The target is a GIY-YIG domain-containing protein from the Parcubacteria group.

Target sequence: MYFVYIIRCSDDTLYTGITTDVERRFNEHKNGKGGHYTKSRKAVELLYTEKSPDRSSALKREAEIKSWSREEKLNLINKEEASKSVSEIGQDNQS

Starting nanobody, numbered sequentially along the chain: EVQLVESGGGLVQAGGSLRLSCVASGITIGDYYMAWYRQPPGNERDWVATILSSETNYADSVKGRFTVSRDNAKNTLYLQMNSLEPEDTATYYCWDNKNRIWGQGTLVTVSS

Backbone model:
Amino acid sequence: MYFVYIIRCSDDTLYTGITTDVERRFNEHKNGKGGHYTKSRKAVELLYTEKSPDRSSALKREAEIKSWSREEKLNLINKEEASKSVSEIGQDNQS
Amino acid sequence: EVQLVESGGGLVQAGGSLRLSCVASGITIGDYYMAWYRQPPGNERDWVATILSSETNYADSVKGRFTVSRDNAKNTLYLQMNSLEPEDTATYYCWDNKNRIWGQGTLVTVSS
Repeated sequence: MYFVYIIRCSDDTLYTGITTDVERRFNEHKNGKGGHYTKSRKAVELLYTEKSPDRSSALKREAEIKSWSREEKLNLINKEEASKSVSEIGQDNQS
Repeated sequence: EVQLVESGGGLVQAGGSLRLSCVASGITIGDYYMAWYRQPPGNERDWVATILSSETNYADSVKGRFTVSRDNAKNTLYLQMNSLEPEDTATYYCWDNKNRIWGQGTLVTVSS
């Protein structure tokens, strides 16, 4: 299972990538160990994730998102937050 | 404990204005992604407005009428709603992406 993700970096730029493990990859980017781009522009916030069935599909989707304007990327992020019903981070009152 | 508490909702006539507040506690809101969403009666939660750092974005249905802002000194996110329409009737929720937390919501009812 692959994921396509978008992070905000310390210089306010948006970075798109793929991974099999979002938490690990975000922590690598946060610590400047995620590759050349985030070495000096460390990740400050995970903005978006989506599932992809395989690496080929994830790469195509990554390329599509990378071709978008900042506004288009933010529109994707904003619309997908509307589909969330309950926070998965930490304890909720039902669990 | 991290908490978001919305206020400022109520009954207003079409054409009127309201200012919603979302006060954060247990965190400093900083420059992270925060947003307003709304849930009209019997419908799904829809995106309204986002602030990320100093950049703002709006749903087409509210562009030009609503303004999102934040005041870091008061640890508060605002939504100024002008030229309100009956279609704006909804419960409005504040979202903090960093902590992945929703507020409790504040009801806005716009009468014709």

Every structure and change in binding described here was predicted, not measured.

The first round swapped the nanobody's CDR1 tyrosine, Tyr33Glu, and the variant ranked far worse than the starting baseline. Tyr33 had rested against the target's Leu47 and Ile77 and hydrogen-bonded to its Glu45 and Asn78. The variant could not be placed reliably, perhaps because a short, acidic side chain covers that greasy patch poorly and repels Glu45.

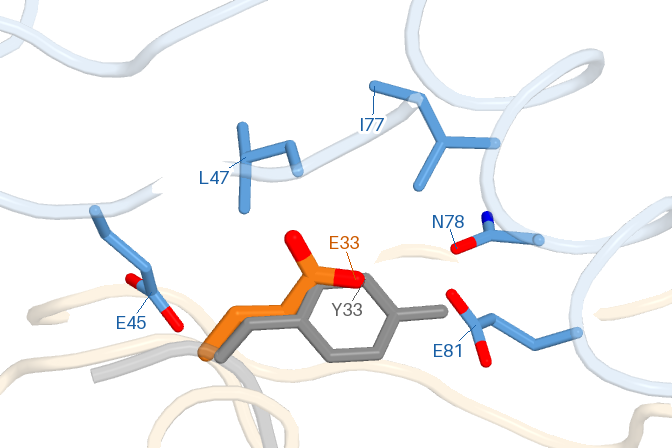
Tyr33Glu overlaid on the baseline pose near target Glu45, Leu47, Ile77 and Asn78, with the old side chain gray, the new one orange and target residues blue. Here and below, any dashes link polar atoms that lie close in one sampled model; a bond that most other predictions lack is treated as absent in the text.

Leu52Ser, in CDR2, also scored far below the baseline. Leucine had leaned on the target's strand residue Arg8, and serine is probably too small and polar to replace that packing. No dependable binding geometry emerged.

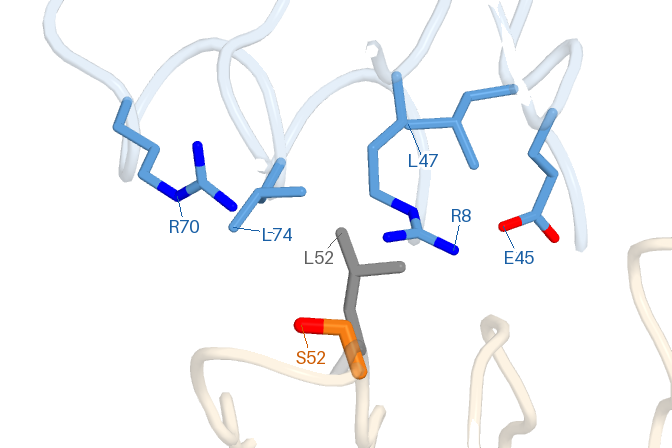
Leu52Ser overlaid on the baseline pose near target Arg8 and Leu74.

Tyr32His with Glu55Met came out far behind in the prediction. In CDR1, histidine only grazed the target's Glu45, where tyrosine had packed. In CDR2, neutral methionine gave up the salt bridge to the target's helical Arg70. Either loss could have mattered.

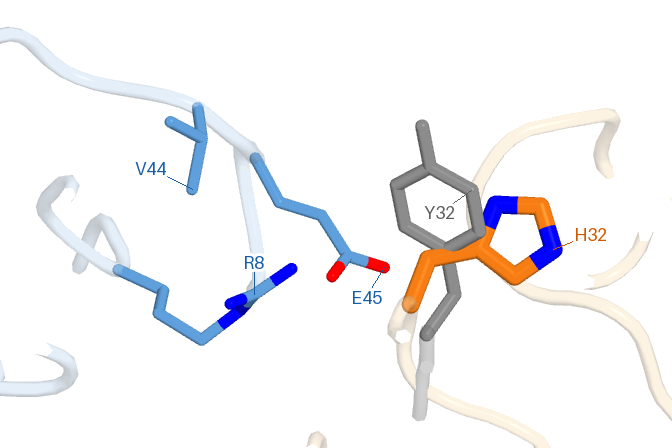
Tyr32His near target Arg8 and Glu45.

Glu55Asp alone ranked worse. Aspartate kept the salt bridge to the target's Arg70, so the contacts did not explain the drop, though its shorter reach may have strained the pairing.

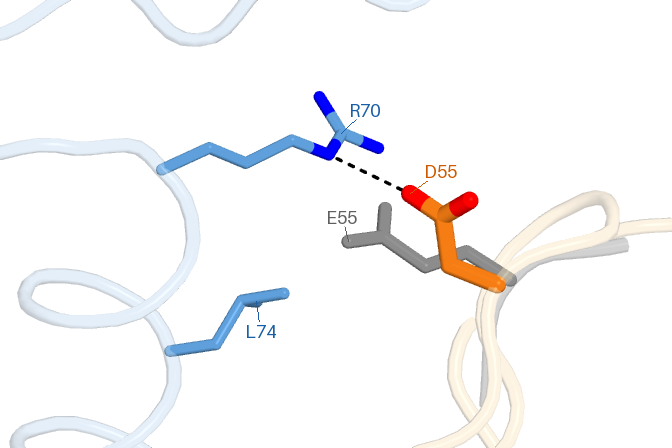
Glu55Asp near target Arg70 and Leu74.

The next round combined Tyr33Trp with Thr50Ile and fell far below the baseline. Tyr33 and CDR2's Thr50 had both hydrogen-bonded to the target's helical Asn78. The swaps removed both hydroxyls and added bulk, which may be why the modelled complex became uncertain.

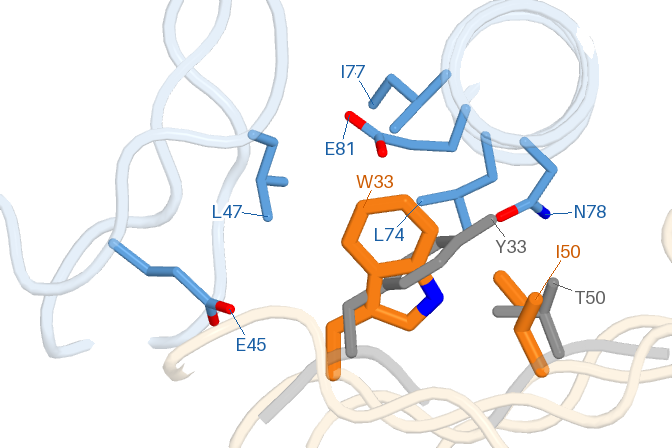
Tyr33Trp and Thr50Ile near target Leu47, Ile77 and Asn78.

Leu52Arg with Asn97Tyr ranked far worse, again without a trustworthy pose. The first swap put a positive charge where leucine had met the target's Arg8. The second removed a CDR3 amide that had hydrogen-bonded to the target's Glu45 and Leu46 backbone. Their effects could not be separated.

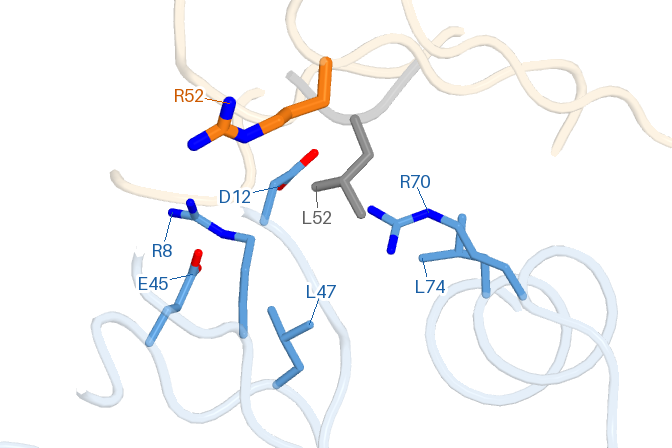
Leu52Arg near target Arg8 and Asp12.

Asp31Tyr and Tyr32Asn, neighbours in CDR1, together came out behind. Position 31 traded its salt bridge with the target's Arg8 for a backbone hydrogen bond, and the small Asn32 merely brushed the target. The nanobody's Lys98 gained contact with target Glu45, apparently without making up the difference.

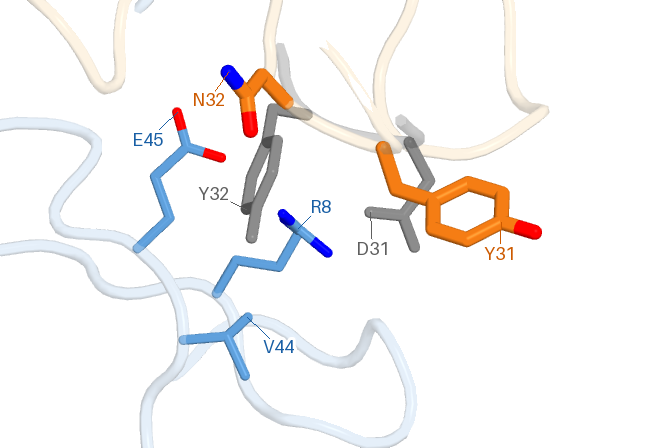
Asp31Tyr and Tyr32Asn near target Arg8 and Glu45.

In CDR3, Trp95Arg with Arg100Met scored far below the baseline and left the pose unresolved. Trp95 had made no steady target contact and Arg100 had only skimmed the target's Leu46, so lost contacts offered little explanation. The tryptophan may have supported the loop itself.

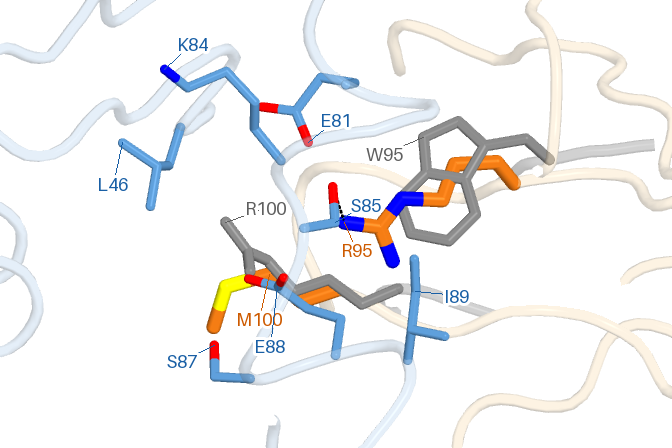
Trp95Arg and Arg100Met near target Leu46, Glu81 and Ser85.

Leu52Ile came out ahead in the prediction and became the baseline. Isoleucine, equally hydrophobic but branched closer to the backbone, still lay against the target's Arg8. Elsewhere, Tyr33 gained packing with target Asn78 and framework Trp102 hydrogen-bonded to target Ser85, while Asn97 lost its bonds to target Glu45 and Leu46. The altered shape may have seated the whole nanobody more favorably.

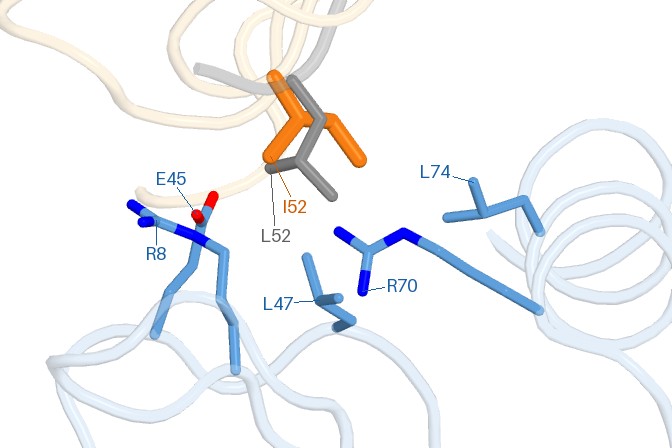
Leu52Ile near target Arg8, Leu47 and Leu74.

On this new baseline, Asn97Asp with Lys98His ranked far worse. Asn97 had now been hydrogen-bonding to the backbone of the target's Leu47, while Lys98 had hardly reached its Glu45. The variant had no reliable placement.

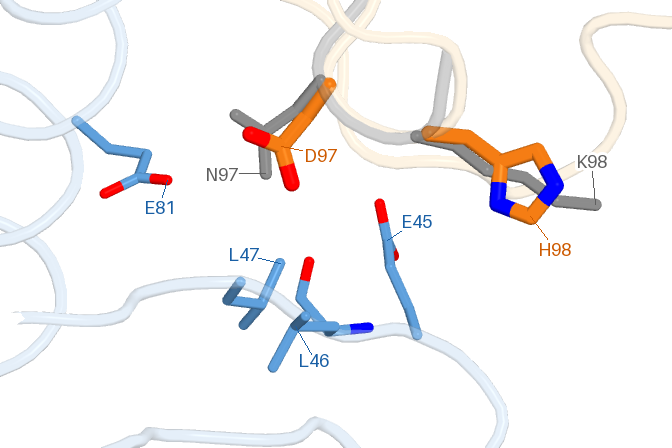
Asn97Asp and Lys98His overlaid on the baseline pose near target Glu45 and Leu47.

Asn97Asp by itself also finished far behind, so this swap was enough for a large drop. The pose was again uncertain. Aspartate matches asparagine in size but cannot donate a side-chain hydrogen bond, and its charge probably sat badly near the target's Glu45 and Glu81.

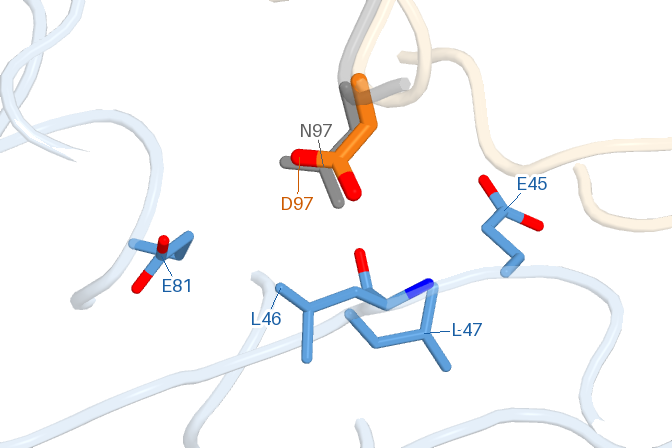
Asn97Asp overlaid on the baseline pose near target Glu45, Leu47 and Glu81.

Tyr32Asn with Glu55Thr scored far below the baseline. Asn32 lost the ring's packing against target Glu45, and short, neutral Thr55 lost both packing and salt bridge with target Arg70. Framework Tyr37 also let go of target Asn78. New hydrogen bonds from the nanobody's Asn57 and Asn97 seemingly did not compensate.

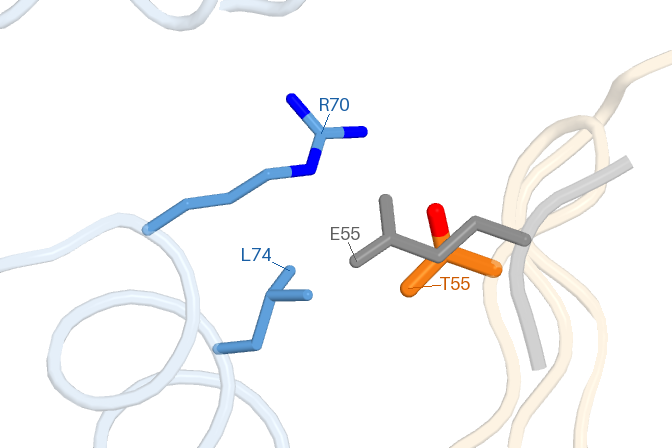
Glu55Thr near target Arg70 and Leu74.

Asn97Phe paired with Lys98Arg ranked far worse. Phenylalanine settled against the target's Ile77 and Glu81 but gave up the hydrogen bond to its Leu47 backbone, while Arg98 stayed as peripheral as lysine. This suggested that packing was a poor substitute for the amide, although the swaps were not tested separately.

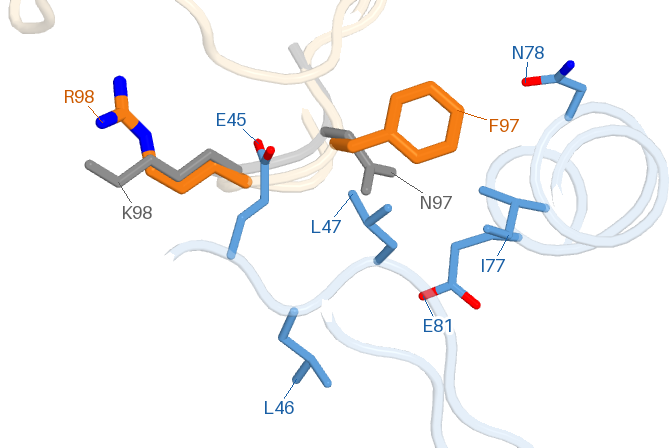
Asn97Phe and Lys98Arg near target Glu45, Leu47, Ile77 and Glu81.

Tyr33Arg with Arg100Tyr came out ahead, and both swaps joined Leu52Ile in the baseline. Arginine, with a long hydrocarbon stem and a polar tip, preserved the packing against target Leu47 and Ile77 and the hydrogen bonds to Glu45 and Asn78. Position 100 exchanged a salt bridge with target Glu81 for packing against the helical Val86 and Ser87. The pose shifted: Asn97 regained its bonds to target Glu45 and Leu46, while Trp95 and Trp102 left target Ala82. Neither swap could be credited alone.

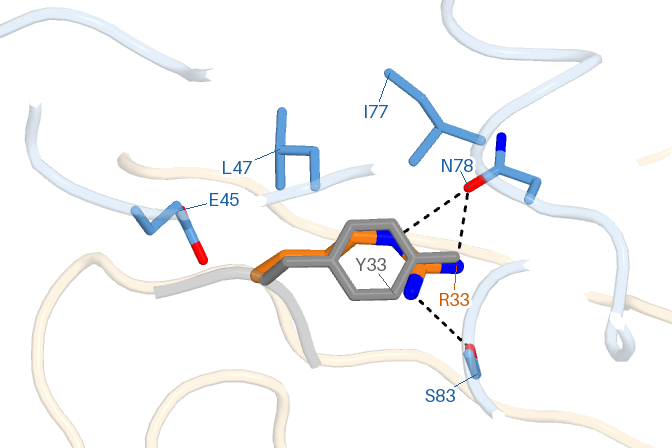
Tyr33Arg near target Glu45, Leu47, Ile77 and Asn78.

Against that baseline, Tyr32Asn with Asn97Tyr ranked far worse, and no convincing complex was found. Both original residues had engaged the target's Glu45, one by packing and one by hydrogen bonding, so the pair probably loosened the hold on that strand.

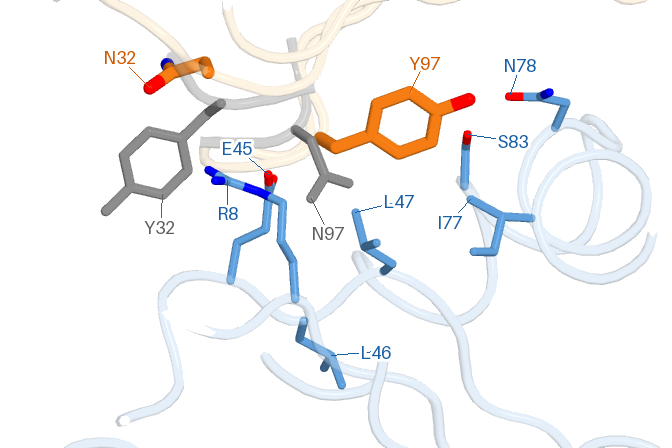
Tyr32Asn and Asn97Tyr overlaid on the baseline pose near target Glu45 and Leu46.

Asp31Tyr with Tyr100Phe landed far behind, with its placement in doubt. Asp31 had sat near the like-charged target Asp12, but had also formed a salt bridge with Arg8. Phenylalanine kept the ring that had met target Val86 and Ser87 and lacked only the hydroxyl. The missing salt bridge was a plausible but unproven cause.

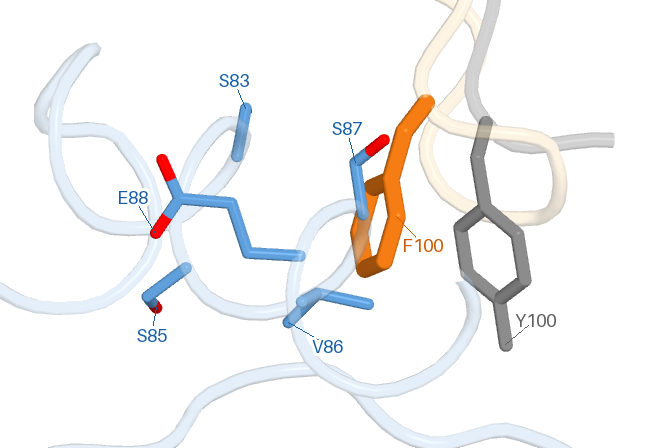
Tyr100Phe overlaid on the baseline pose near target Val86 and Ser87.

Asn97His scored far below the baseline. Histidine kept the hydrogen bond to the target's Leu46 backbone and touched its Leu47 and Glu81, but lost the bond to Glu45. Even a polar ring seemed to fit this site less well than the compact amide.

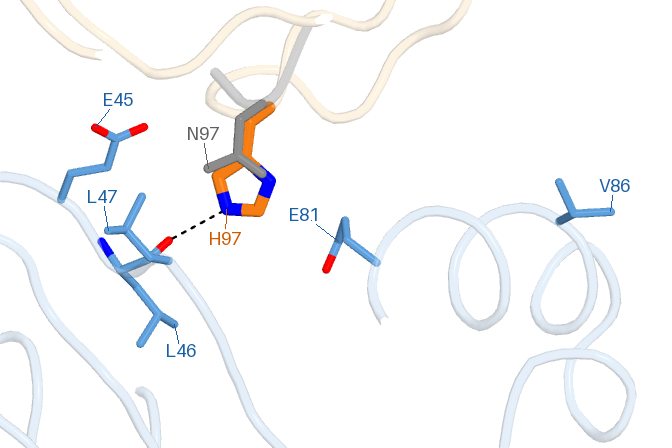
Asn97His near target Glu45, Leu46, Leu47 and Glu81.

Ser53His, in CDR2, ranked about level with the baseline and was not kept. Histidine hydrogen-bonded to the target's Asp12, which serine had by then only brushed, and Trp95 and Tyr100 gained contacts with target Ser87. These additions brought no clear predicted benefit.

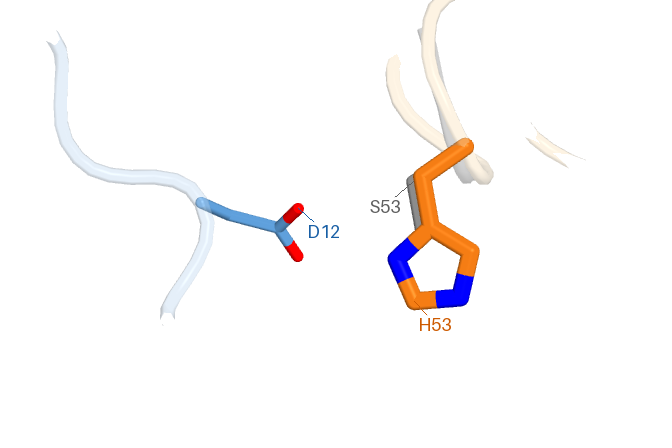
Ser53His near target Asp12.

The best design overall carried Tyr33Arg, Leu52Ile and Arg100Tyr, and it ranked better than the start, with a confidently modelled interface.

Final sequence: EVQLVESGGGLVQAGGSLRLSCVASGITIGDYRMAWYRQPPGNERDWVATIISSETNYADSVKGRFTVSRDNAKNTLYLQMNSLEPEDTATYYCWDNKNYIWGQGTLVTVSS

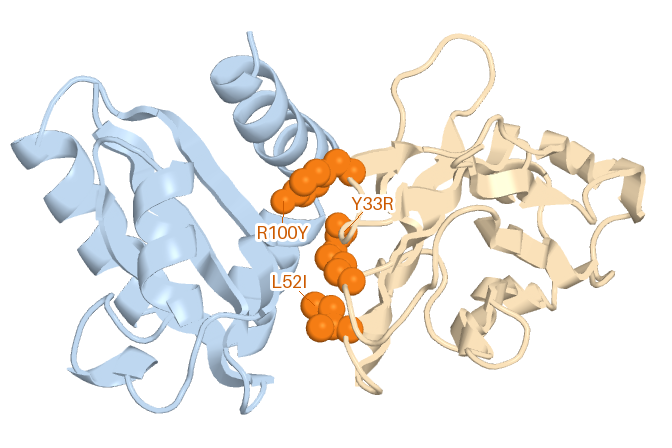
The final complex, with the target pale blue, the nanobody pale orange and the changed side chains as orange spheres.

Against this target, the predictions favored a binder that spanned the strand residues Arg8 and Glu45 to Leu47 and the helical surface from Arg70 to Ser87. At the centre, nanobody position 33 appeared to need a long side chain, arginine or tyrosine, able to cover target Leu47 and Ile77 and hydrogen-bond to Asn78, alongside Thr50 and Tyr37. Position 97 did best as asparagine, a small, neutral partner for the target's strand. Position 52 favored a branched hydrophobe against target Arg8, isoleucine above leucine.

Around that centre, the best design kept Asp31 and Glu55 opposite the target's Arg8 and Arg70, Tyr32 against its Glu45, and Tyr100 against its Val86 and Ser87, though most evidence for these came from paired swaps. The predictions argued against acids at 33 or 97, rings at 97, serine at 52, and shortening or neutralizing Glu55. Added contacts alone did not ensure a better rank.